Interviewer: The target is Josephin-2: MHSNENCPEVYHEKQVKELCALHALNNLFQMKDYFSKVDFDNICYSLSPNVWINPHRSIFGLGNYDVNVIMKALQTKGYEAIWFDRRKDPSCLIHSNIFGYILNIPTDLKFGLITLPVYRRHWIAIRKVHNVFYNLDSKLQTPKVIGLESDLNKFLKKELENEDNQLFVVVTNEVGEKQSWCN

The starting minibinder is: GPLKDFLLKILKVMKKLHDNFHTLSESQKDDLMEEMMRIARDFGEKHPEYAEEVHQLIEFFDRLVHLMMFEGDFAKVREFIDILQKEADSM

Designer: Every structure and every effect on binding here is computed, a judgment from a model's view of the interface rather than a measurement.

Interviewer: Is binding predicted to be better with the binder's glutamate 26 to phenylalanine and aspartate 30 to isoleucine?

Designer: Both original residues lie against target Trp52, and Asp30 hydrogen-bonds to it. No, predicted binding is worse. The candidate cannot be placed reliably, so blaming the loss of that bond is only a guess.

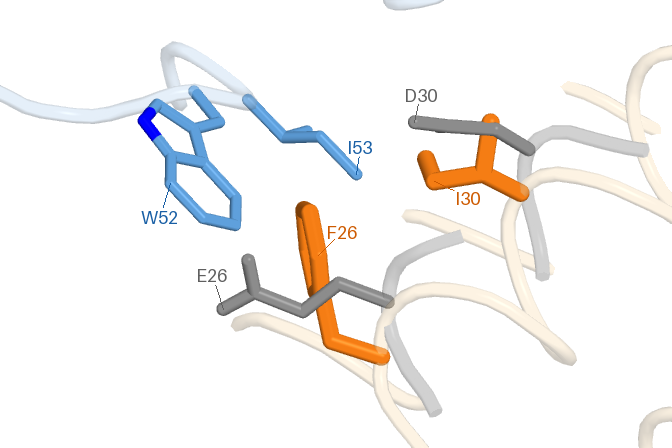
Glutamate 26 to phenylalanine and aspartate 30 to isoleucine, with old side chains gray, new ones orange, and target Trp52 and Ile53 blue. In every panel, a dashed line is a polar contact in that particular model; the discussion ignores those that don't recur across predictions.

Interviewer: Which direction does predicted binding move with glutamate 59 to proline and phenylalanine 60 to tyrosine?

Designer: Binder Glu59 forms a salt bridge with target Arg120, and binder Phe60 covers target Leu116, Pro117 and Val118. It moves downward, with no trustworthy pose. Proline cannot keep the bridge and may distort the third helix, though tyrosine could also contribute.

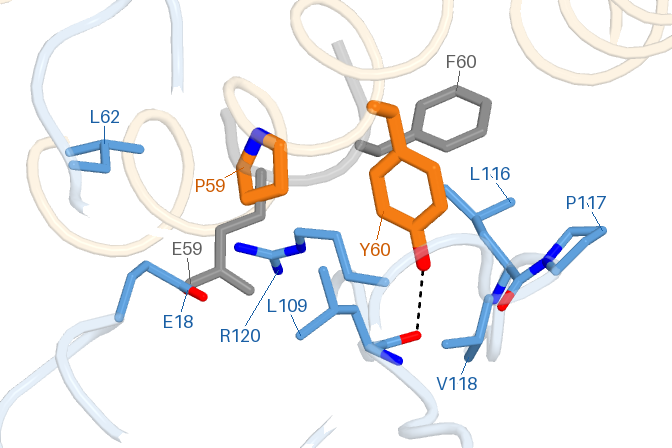
Glutamate 59 to proline and phenylalanine 60 to tyrosine, with target Leu116, Pro117, Val118 and Arg120.

Interviewer: Do methionine 33 to isoleucine and methionine 69 to phenylalanine reduce the computed affinity?

Designer: Both methionines touch target Trp52 and Ile53, and Met33 also reaches target Phe60. Yes, they reduce it, so the start remains the best design so far. The pose is uncertain, but these stiffer side chains may fit the patch less easily.

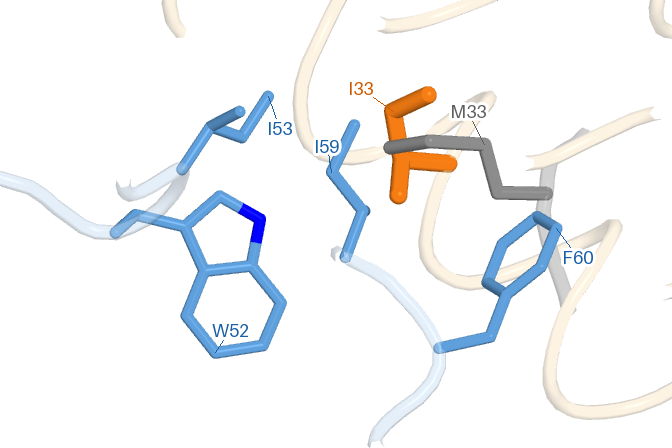
Methionine 33 to isoleucine, with target Trp52, Ile53 and Phe60.

Interviewer: With methionine 69 to valine and isoleucine 83 to phenylalanine, does the modelled binder become less sticky?

Designer: Met69 rests on target Trp52 and Ile53, and Ile83 on target Pro117. No, it is predicted to become far stickier, and both mutations carry forward. Val69 only grazes the same partners, while Phe83 spans target Ile114 and Pro117. The ring probably covers that nonpolar loop more fully, but either mutation could drive the gain.

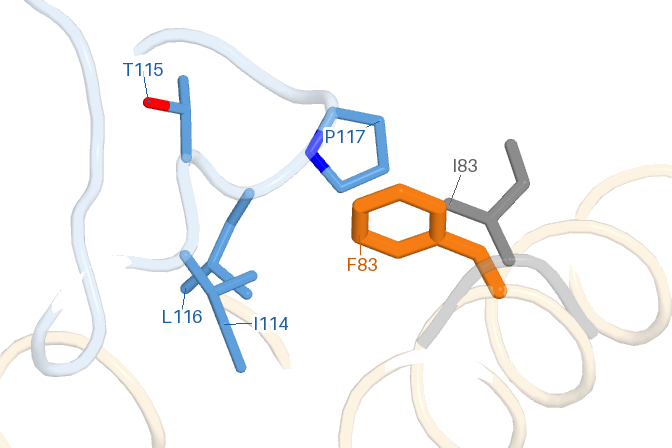
Isoleucine 83 to phenylalanine, with target Ile114, Leu116 and Pro117.

Interviewer: Are aspartate 30 to tyrosine and phenylalanine 70 to methionine tolerated without loss of predicted affinity?

Designer: Asp30 hydrogen-bonds to target Trp52, and Phe70 sits on target Ile53 and Pro55. No, predicted affinity is lost. Tyr30 lies against Trp52 and bonds to its backbone, while Met70 keeps the ring's partners. These contacts do not explain the drop.

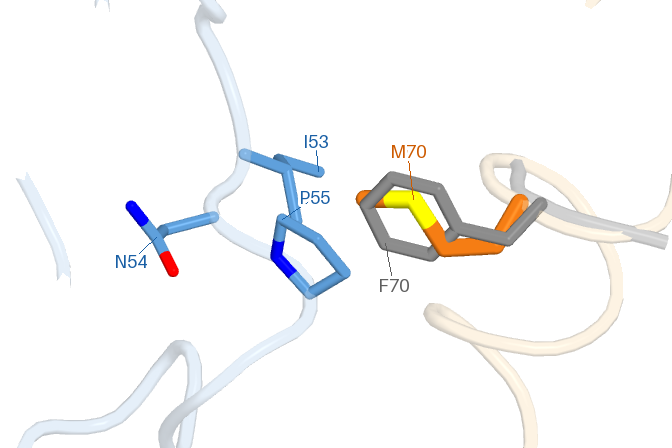
Phenylalanine 70 to methionine, with target Ile53, Asn54 and Pro55.

Interviewer: Is the binder expected to bind better with glutamine 56 to isoleucine and valine 65 to phenylalanine?

Designer: Gln56 touches target Leu109 and bonds to the backbone of target Lys110, while Val65 meets target Ile59. No, the prediction is about the same, so neither is kept. Ile56 reaches target Phe111, and Phe65 adds target Trp52 and Ile53. Lost hydrogen bonds, including the glutamine's, may offset the extra packing.

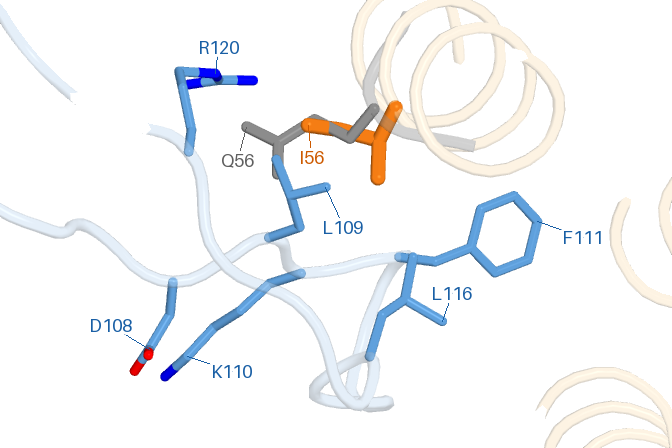
Glutamine 56 to isoleucine, with target Leu109, Lys110 and Phe111.

Interviewer: Which way does computed binding move with methionine 37 to alanine and arginine 63 to valine?

Designer: Met37 touches target Phe60, while Arg63 lies on target Val118 and bonds to the backbone of target Tyr119. It stays flat, and the candidate is set aside. Ala37 makes no lasting contact, and Val63 meets target Val118 and Arg120. Neither long side chain seems essential.

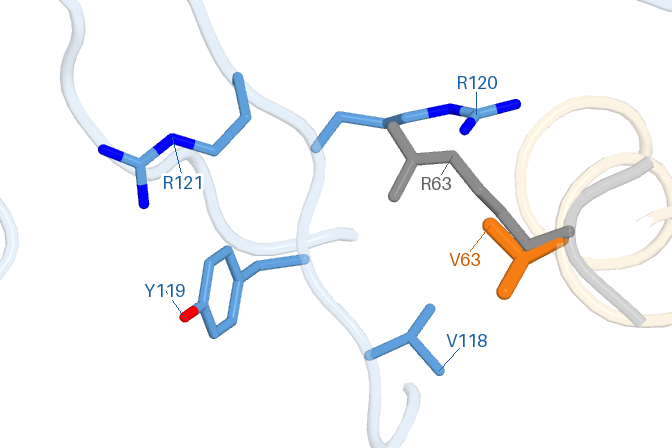
Arginine 63 to valine, with target Val118, Tyr119 and Arg120.

Interviewer: Do glutamate 52 to tyrosine and glutamate 53 to aspartate reduce predicted affinity?

Designer: Binder Glu52 has no consistent partner, and binder Glu53 touches target Phe111 and Gly112. No, they leave it as is, and neither is kept. The tyrosine also finds no partner, while aspartate retains Phe111 and bonds to the Gly112 backbone. A shorter acid apparently serves equally well.

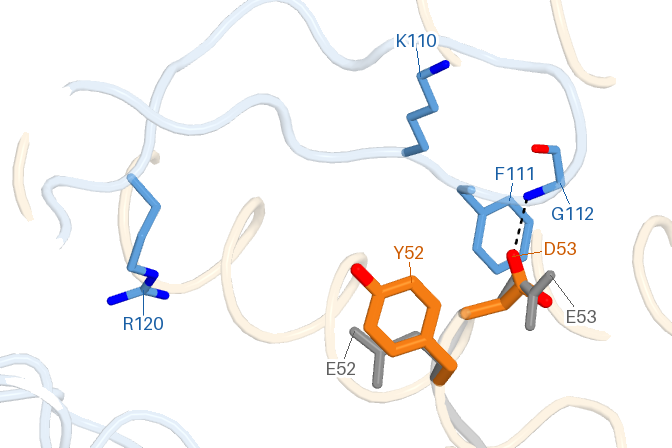
Glutamate 53 to aspartate and glutamate 52 to tyrosine, with target Phe111 and Gly112.

Interviewer: With glutamate 26 to aspartate and phenylalanine 70 to tyrosine, is the binder predicted to become less sticky?

Designer: Glu26 leans on target Trp52, and Phe70 on target Ile53 and Pro55. Yes, less sticky in the model. Asp26 keeps its partner, and Tyr70 adds a bond to the Ile53 backbone, but binder Asp62 loses its bond to the backbone of target Phe60. That loss, or the cost of burying a hydroxyl, may outweigh the gains.

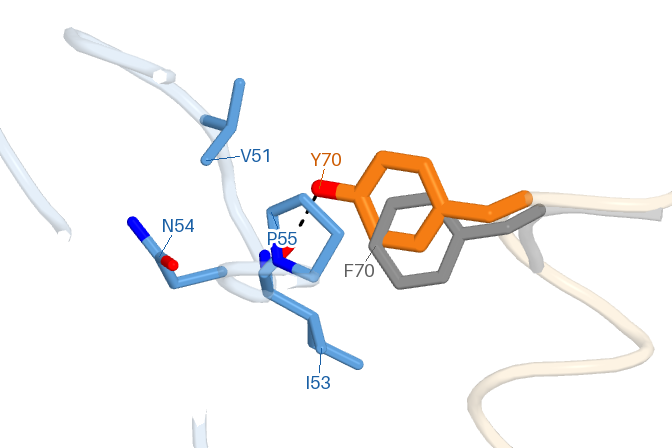
Phenylalanine 70 to tyrosine, with target Ile53, Asn54 and Pro55.

Interviewer: Are methionine 33 to isoleucine and histidine 66 to lysine tolerated without loss of computed affinity?

Designer: Met33 contacts target Phe60, and His66 just brushes target Pro55 and Ile59. Yes, with computed affinity unchanged, so the best design so far stands. Ile33 keeps its partner, while Lys66 lies along target Ile53, Pro55 and Ile59 and bonds to the backbone of target Arg57. Lost contacts with target Glu18 may cancel that benefit.

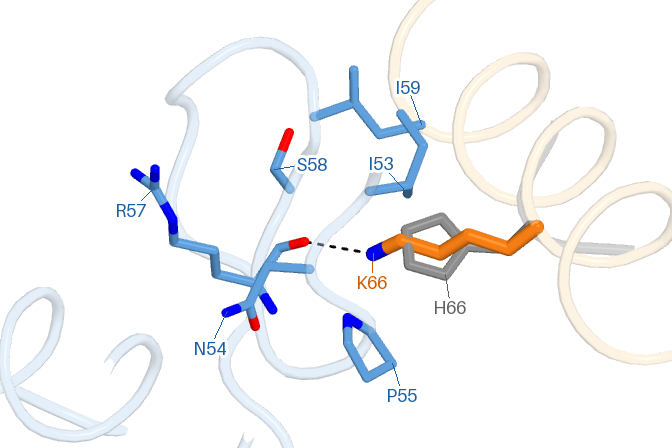
Histidine 66 to lysine, with target Ile53, Pro55, Arg57 and Ile59.

Interviewer: Is modelled binding better with glutamate 53 to isoleucine and aspartate 62 to asparagine?

Designer: Glu53 touches target Phe111 and Gly112, while Asp62 hydrogen-bonds to target Ser58 and the backbone of target Ile59 and Phe60. No, it is predicted to be far worse. The isoleucine keeps both partners, but Asn62 loses the Phe60 bond. Aspartate's two accepting oxygens probably suit this loop's donors better than an amide does, although that mutation is not isolated.

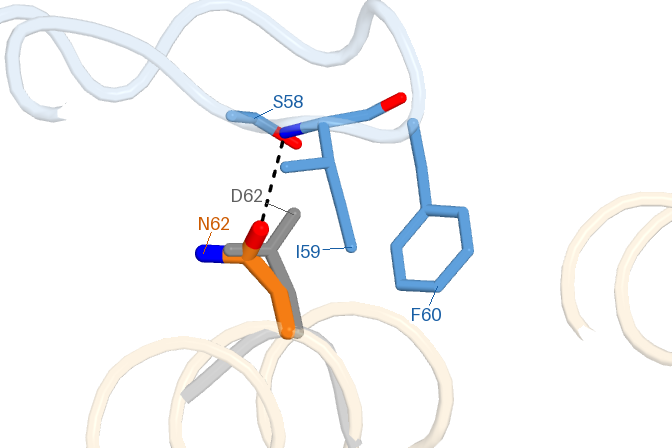
Aspartate 62 to asparagine, with target Ser58, Ile59 and Phe60.

Interviewer: Where does predicted binding go with methionine 37 to lysine and phenylalanine 60 to isoleucine?

Designer: Met37 rests on target Phe60, and the binder's own Phe60 on target Leu116, Pro117 and Val118. It goes steeply downward. Lys37 still meets the target ring, Ile60 shifts to target Leu109 and Leu116, and binder Leu3, Phe6 and Glu53 leave target Phe111. Putting a charge against a nonpolar patch may be costly, as may the rearrangement.

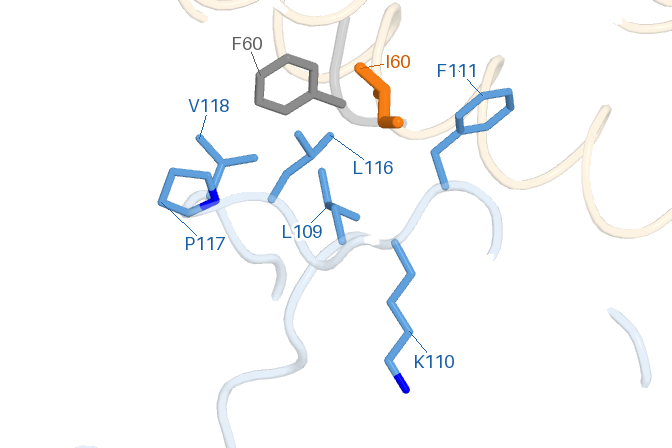
Phenylalanine 60 to isoleucine, with target Leu109, Phe111 and Leu116.

Interviewer: Does phenylalanine 60 to isoleucine, paired with phenylalanine 80 to valine, reduce the expected affinity?

Designer: Both binder rings touch target Pro117 and Val118, and Phe60 also meets target Leu116. No, the pair raises it, and this becomes the best design so far. Ile60 again takes target Leu109 and Leu116, while Val80 keeps Pro117 and Val118. Smaller side chains may let this loop settle more comfortably. The previous drop therefore seems to involve Lys37, or Ile60 needing Val80 alongside it.

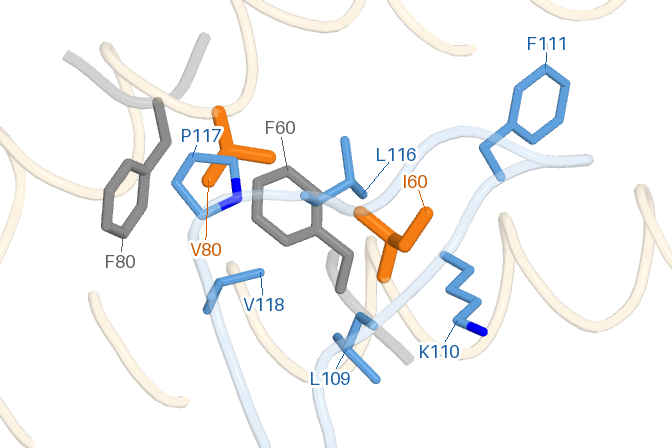
Phenylalanine 60 to isoleucine and phenylalanine 80 to valine, with target Leu109, Leu116, Pro117 and Val118.

Interviewer: With methionine 33 to valine and valine 80 to isoleucine, does the modelled binder become less sticky?

Designer: Met33 lies on target Phe60, and Val80 on target Pro117 and Val118. Yes, far less sticky by prediction. Both replacements keep those partners, but binder Glu79 and Phe83 lose Pro117. Isoleucine's shape may nudge the loop away, or Val33 may support its helix poorly.

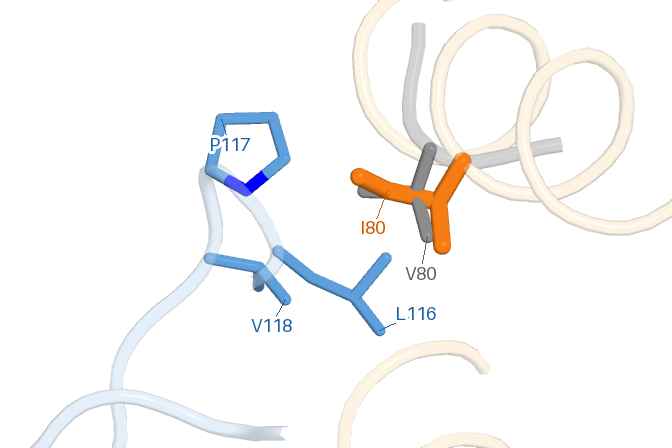
Valine 80 to isoleucine, with target Leu116, Pro117 and Val118.

Interviewer: Are glutamine 56 to valine and glutamate 87 to valine tolerated without loss of predicted affinity?

Designer: Gln56 now touches target Lys110 and Phe111 and bonds to the backbone of target Gly112, while Glu87 meets target Ile114. No, much predicted affinity is lost. Val56 retains only Lys110, Val87 adds Phe111, and binder Ile60 and Arg63 lose target Leu109. Ile56 also lacks a side-chain bond yet is tolerated in its candidate, so valine's shorter reach or weak helix preference may matter more.

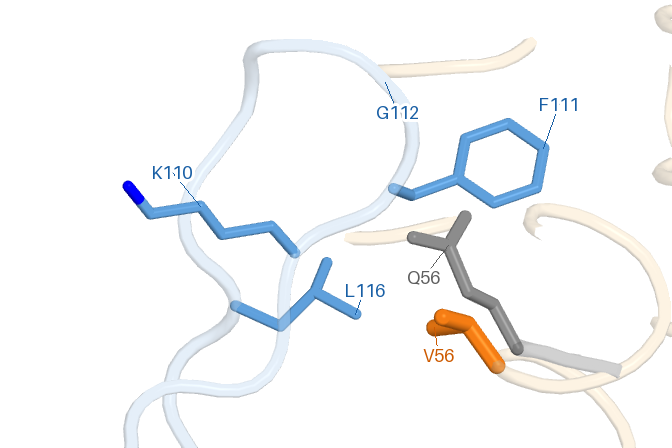
Glutamine 56 to valine, with target Lys110, Phe111 and Gly112.

Interviewer: Which design comes out best overall?

Designer: The one with Ile60, Val69, Val80 and Phe83, predicted to bind far better than the start: GPLKDFLLKILKVMKKLHDNFHTLSESQKDDLMEEMMRIARDFGEKHPEYAEEVHQLIEIFDRLVHLMVFEGDFAKVREVIDFLQKEADSM

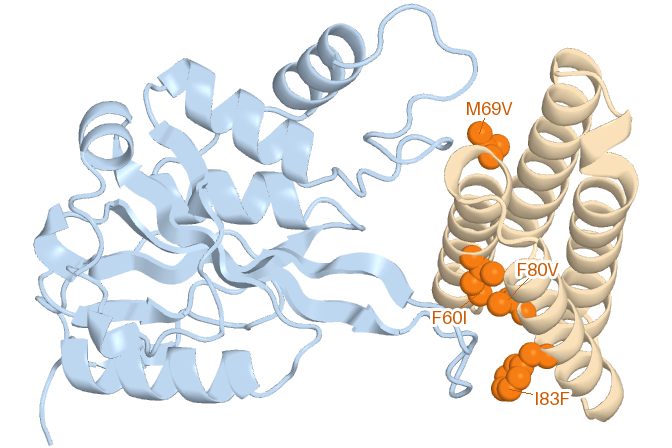
The whole final complex, with the target pale blue, the binder pale orange and side chains that differ from the start as orange spheres.

Interviewer: What does this target want from a binder?

Designer: The predictions favor well-fitted nonpolar side chains against two loop regions. For target Leu109 through Val118, that means isoleucine at binder position 60, valine at 80 and phenylalanine at 83. For target Trp52 through Phe60, it means methionine or isoleucine at 33, a small valine at 69 and phenylalanine at 70.

They also favor keeping the binder's polar anchors: Asp62 for the target's Ser58 loop, Asp30 for target Trp52, Glu59 for target Arg120, and Gln56 near target Gly112. They argue against proline at binder position 59, asparagine at 62, lysine at 37, isoleucine at 80, and valine at 33, 56 or 87. Because the mutations come in pairs, each single-position preference remains an inference.